A tryptophan sits in a loop between glutamates on this target, a DUF4178 domain-containing protein from Bacteroidota, beside strands crowded with more acidic side chains. Every structure here is computed, and every effect on binding is a prediction rather than a measurement.

Target: MSNKLEIRPLVGFGDLKFGADQAEVENYLGEPQEIEDLPGEADESDAEVWNYWDEGHTVFFEKDMDNKCTCIETDNDEAILFGKKVFDLNENQIIELMETNGYKEIDSEDEEWGERRISYSDAVMDFYFEEDQLISVSWGVMIDIDNDKADWPK

Starting minibinder: MSRYEKFKEVFVETYEELEERFGVPEEIREFYEELIAEEDPEEKLPEYLELIAALREFAEGLPPGERRDALRILRRIARYARMLFRFGERRR

Structure prediction before any mutation:
Amino acid sequence: MSNKLEIRPLVGFGDLKFGADQAEVENYLGEPQEIEDLPGEADESDAEVWNYWDEGHTVFFEKDMDNKCTCIETDNDEAILFGKKVFDLNENQIIELMETNGYKEIDSEDEEWGERRISYSDAVMDFYFEEDQLISVSWGVMIDIDNDKADWPK
Amino acid sequence: MSRYEKFKEVFVETYEELEERFGVPEEIREFYEELIAEEDPEEKLPEYLELIAALREFAEGLPPGERRDALRILRRIARYARMLFRFGERRR
Repeated sequence: MSNKLEIRPLVGFGDLKFGADQAEVENYLGEPQEIEDLPGEADESDAEVWNYWDEGHTVFFEKDMDNKCTCIETDNDEAILFGKKVFDLNENQIIELMETNGYKEIDSEDEEWGERRISYSDAVMDFYFEEDQLISVSWGVMIDIDNDKADWPK
Repeated sequence: MSRYEKFKEVFVETYEELEERFGVPEEIREFYEELIAEEDPEEKLPEYLELIAALREFAEGLPPGERRDALRILRRIARYARMLFRFGERRR
């Protein structure tokens, strides 16, 4: 039985895969509590954002990708990454977990708004920390910037 | 509406809730009022981010119960800052 809250880098969230349409996401996660628009820059796609405030999830659908799911963010502390409850881990433990699983293109930043971010470009993942406590994880599908083609999971 | 205009909209909602429930220091309020009067939120983005940091510092200084509530209110704008600055970066 699959874990509904499994973060699957480049693939999806539990049984839900990037490339899912809005009906598929609604069947899997239920009706969102809030729907918002996230306007894109001049050449970027607008996104429709579904917020599941009680569950701690946010799901992004890009209009230029036929409103398919391209990115998910969660702050649900039951989320699992590579078999671990990732919100129980500190930054160094997360770096070790990611390296053990083959992800090493790391970048980091202390954001102006007071959060620390580490990112893995080869996993399309961001981890955000407050005082060495993980507070949010986002991940998505790889997109070829030259032709706006997503590398959808099979 | 541009994503910077949406960011400003969420920021204004967040600020007004903080002001109503906790009262924001006069120095921060004056900065806020001057900032939202500007027409181009993209041009003023560094100032919005500076104000978010100031609001976070203000919230951290509140008594524990109020601190928790104020930080929860700021969570929405922090999520929009993450969306604005990182969503497009996942394109490779």

The binder lays its arginine-rich helix 4 across those strands, while helix 3 reaches the tryptophan, target W113. Each round alters the binder and is compared with the incumbent, the best design so far.

Given R75E and F85Y in round 1, the model would expect roughly unaltered binding. In helix 4, position 75 trades a salt bridge to target D75 for like charges nearby. Y85 leaves target W113 and hydrogen-bonds to R117 and S119. The effects may cancel, and neither change is kept.

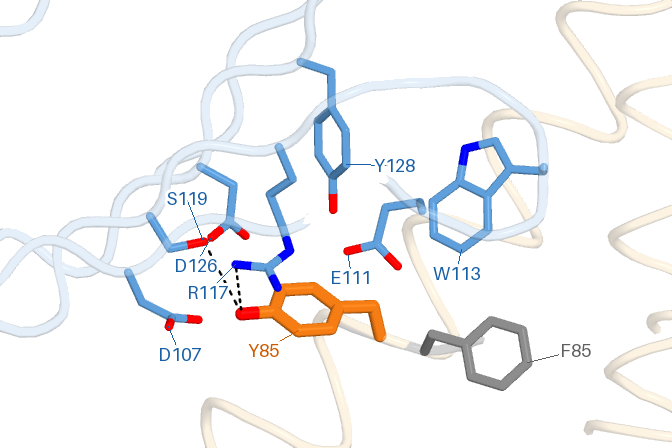
F85Y near target W113, R117 and S119, with the old side chain gray, the new one orange and target residues blue. Each close-up shows one of several predicted models, with close polar atoms joined by dashes; a bond that most other predictions lack is treated as absent in the text.

Round 2, A81S with R91Y, scores as no real change in predicted affinity. Serine rests on target W113 as alanine did. In the binder's tail, Y91 exchanges a salt bridge to target E62 for packing on C71 and V124, apparently an even trade.

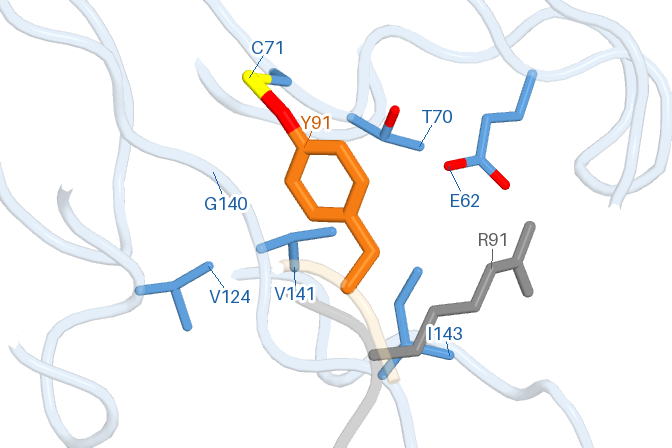
R91Y among target E62, C71, V124 and I143.

Once R75Y and R92E are introduced in round 3, the modelled interaction weakens. Y75 leans on target D75 without pairing charges, and E92 leaves target M142 to sit near E41 and E44. Repulsion at the tail is a plausible cause, though untested alone.

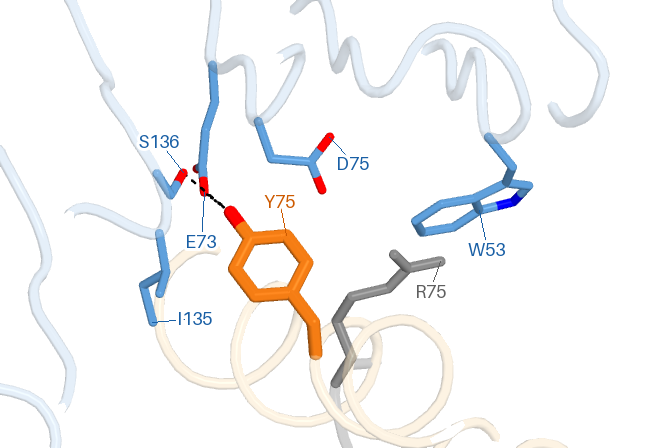
R75Y beside target W53, E73 and D75.

Relative to the incumbent, round 4's S2N and R3P seem to leave predicted complex formation unaffected. Position 2 only grazes target P39 either way. At the start of helix 1, proline lies against target P39, G40 and E41, so the arginine's salt bridges to E41 and E44 look dispensable.

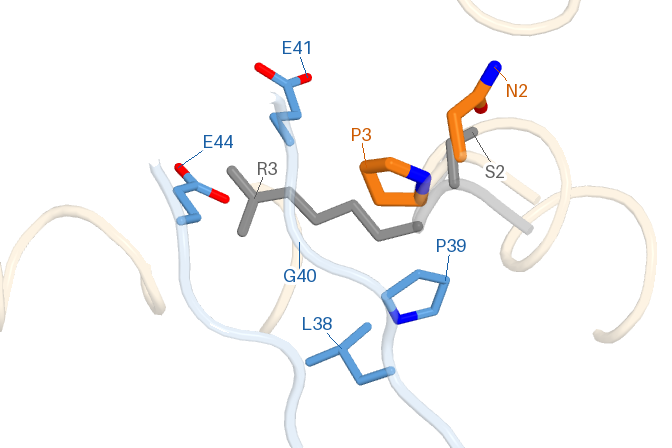
S2N and R3P by target P39, G40, E41 and E44.

With R3K and Y80N in round 5, expected binding is about the same. K3 keeps the packing but drops the salt bridges. In helix 4, N80 gives up the tyrosine's hold on target E36 and L38 at little apparent cost.

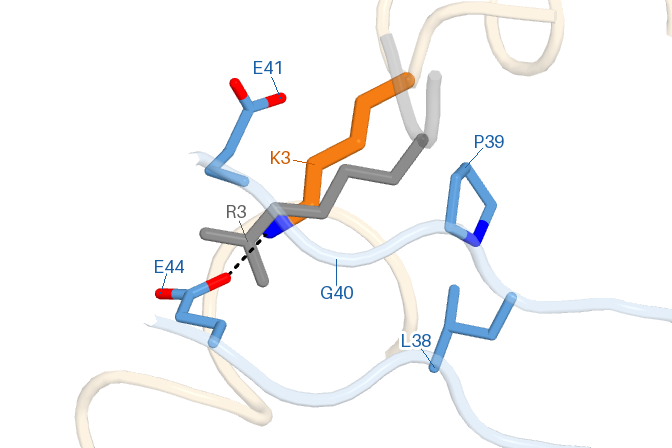
R3K next to target P39, E41 and E44.

Round 6, R82N with F85K, brings a predicted loss in affinity. Binder R82 bridges target E73 and E115, whereas the shorter, neutral asparagine hydrogen-bonds to E115 alone. K85 leaves target W113 for salt bridges with E109 and E111. Either loss could be responsible.

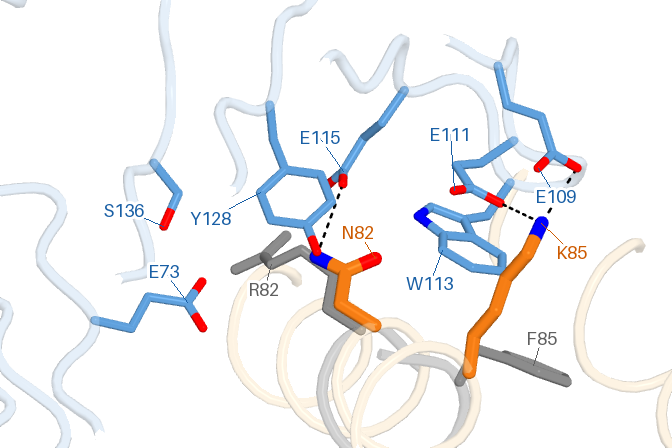
R82N and F85K with target E73, E111, W113 and E115.

When R82P and R90S go in for round 7, the computed interaction weakens. The model cannot place this variant reliably, so there are no new contacts to read. Proline probably disrupts helix 4 besides removing R82's salt bridges, while the tail loses the arginine that paired with target D126. The starting design remains the incumbent.

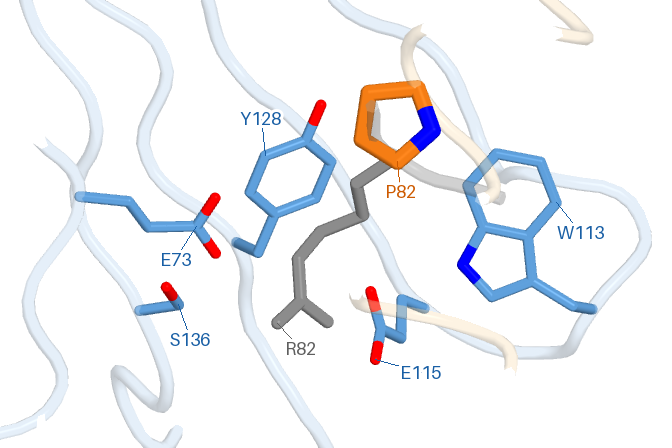
R82P, overlaid on the incumbent's pose, near target E73, E115 and Y128.

Round 8's R75A and R76N seem to leave modelled complex formation where it was. These helix 4 positions surrender salt bridges to target D75 and E34, with N76 merely brushing W53. Perhaps those pairs are too exposed to water to contribute much.

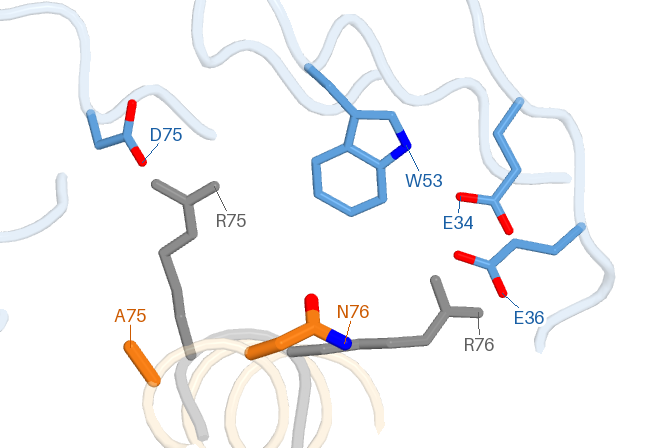
R75A and R76N by target E34, W53 and D75.

Given M1I and K6Y in round 9, the model expects unaltered binding. Position 1 stays marginal. In helix 1, Y6 replaces a salt bridge to target E36 with packing and a backbone hydrogen bond at D37, seemingly of similar worth.

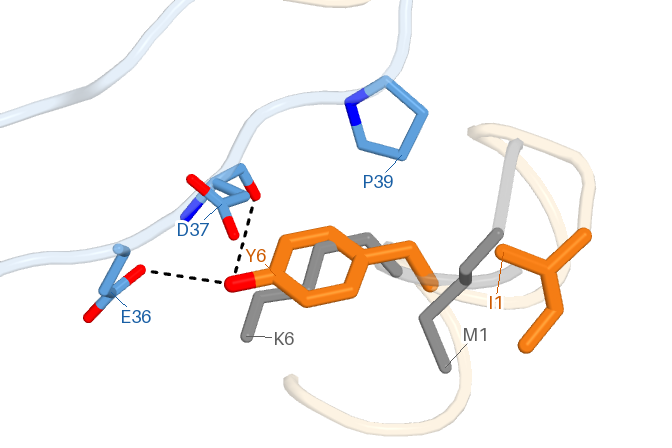
M1I and K6Y near target E36, D37 and P39.

Round 10, R90T with R92Y, shows no change in predicted affinity. T90 still touches target V124 and hydrogen-bonds to D126, while Y92 moves from target M142 to E44, I143 and I145 and hydrogen-bonds to E62. The tail can apparently manage without these charges.

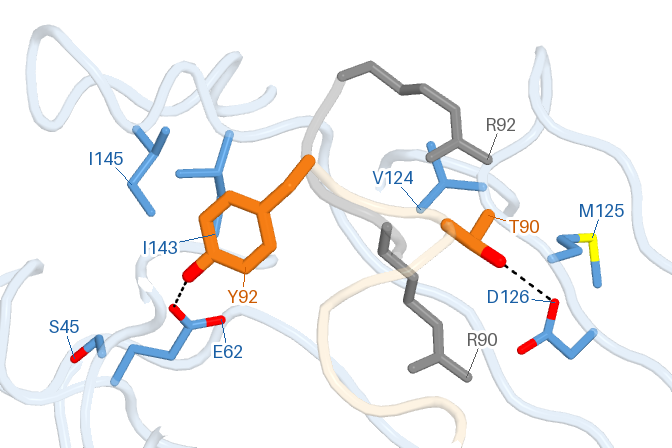
R90T and R92Y among target E62, V124, D126, I143 and I145.

Once F85S and E89R are introduced in round 11, the predicted interaction strengthens. S85 keeps contact with target W113 and adds a hydrogen bond to E111. At the end of helix 4, R89 forms a salt bridge with target D126 where glutamate had no lasting partner, despite lying near R117. Replacing an acid with a base probably suits this surface, though the credit is shared. Both changes join the incumbent.

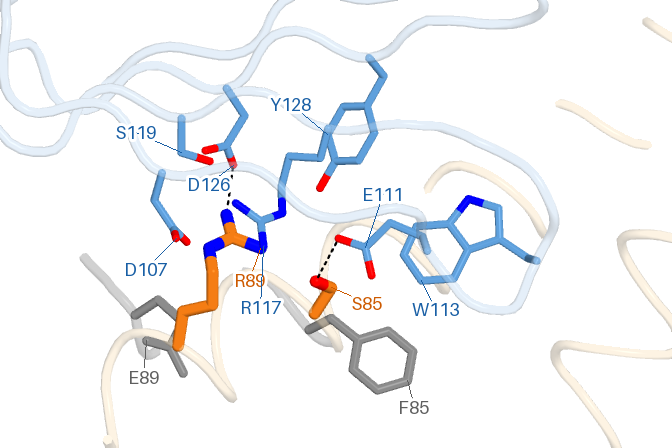
F85S and E89R, with the earlier binder overlaid on the variant's pose, near target E111, W113, R117 and D126.

Relative to that incumbent, round 12's E50R and Y80M seem to favor complex formation strongly in the model. In helix 3, a glutamate that skimmed target E112 becomes an arginine paired with it. M80 loses the tyrosine's hydrogen bond to target E36 and only grazes L38. The charge reversal is the easier explanation, but it is not isolated. Both are carried forward.

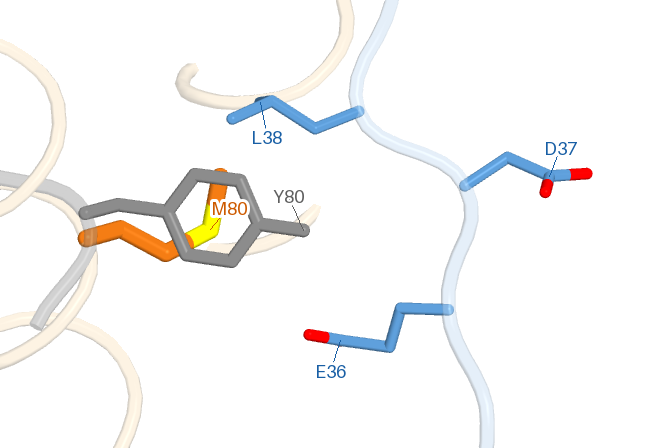
Y80M beside target E36, D37 and L38.

Given E60K and R90Y in round 13, the model would expect improved binding. Helix 3's E60 sat near a like charge, target E130, and lysine now pairs with both E130 and E131. Y90 gives up the arginine's current salt bridge to target E62, packs on V124, D126 and M142, and hydrogen-bonds to D126 and the M125 backbone. The binder's tail also gains backbone hydrogen bonds with target I143. Both changes plausibly help, and both stay.

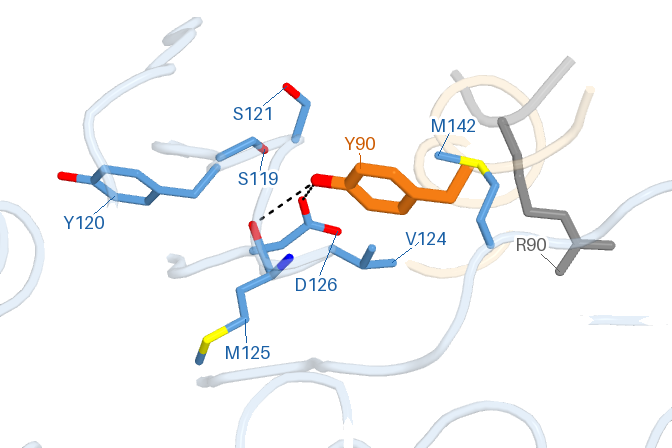
R90Y among target V124, M125, D126 and M142.

Round 14, L84I with R86F, yields about the same predicted affinity. In helix 4, position 84 makes no consistent contact either way. F86 packs on target C71, V124, S138 and W139 but loses the arginine's hydrogen bonds and its salt bridge to D126. Nonpolar packing may compensate. Neither is adopted.

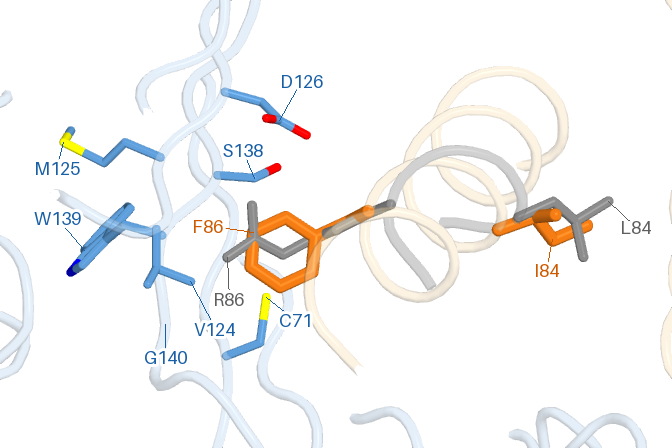
L84I and R86F with target C71, V124, D126, S138 and W139.

With R3P and R86F in round 15, the modelled interaction persists essentially unaltered. Each repeats its earlier packing, P3 on target P39 through E41 and F86 around target C71, again suggesting that these arginines are replaceable. The incumbent stands.

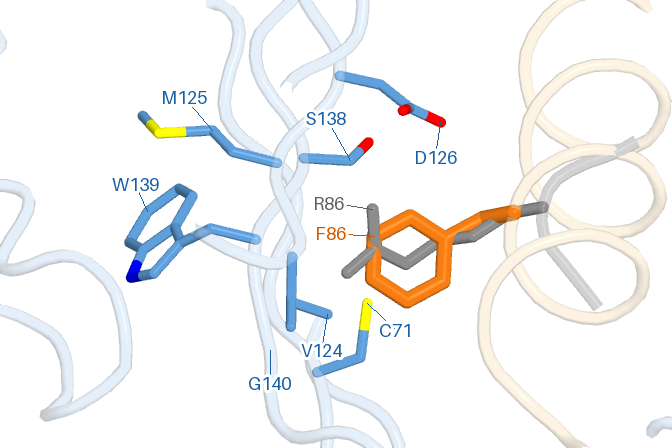
R86F against target C71, V124, S138 and W139.

The best design overall is round 13's, carrying E50R, E60K, Y80M, F85S, E89R and R90Y. It is predicted to bind far better than the start, with a confidently modelled interface.

Final sequence: MSRYEKFKEVFVETYEELEERFGVPEEIREFYEELIAEEDPEEKLPEYLRLIAALREFAKGLPPGERRDALRILRRIARMARMLSRFGRYRR

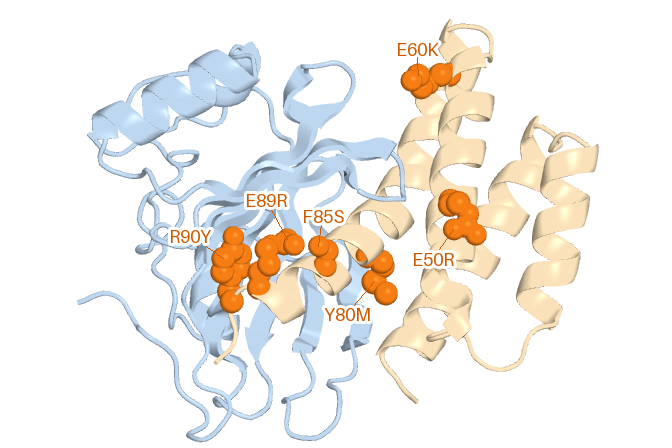
The final complex, with the target pale blue, the binder pale orange and side chains that differ from the start as orange spheres.

For this target, the predictions favor positive side chains where the binder would otherwise bring acid to acid: R50 at target E112, K60 at E130 and E131, and R89 at D126. Every gain includes such a reversal, although always with a companion change. They also favor keeping binder R82 between target E73 and E115, since both variants replacing it fare worse.

Around those charges, the model has binder L49, I52, A53, A81 and S85 against target W113, M83 and F87 against target L38, and Y90 packing and hydrogen-bonding around target V124 and D126. Binder R79 also contacts target E36 and W53, but is never varied. Positions 3, 6, 75, 76, 80 and 86 appear more forgiving, so a salt bridge is not automatically valuable. The predictions argue against proline within helix 4 and against an acidic tail near target E41 and E44.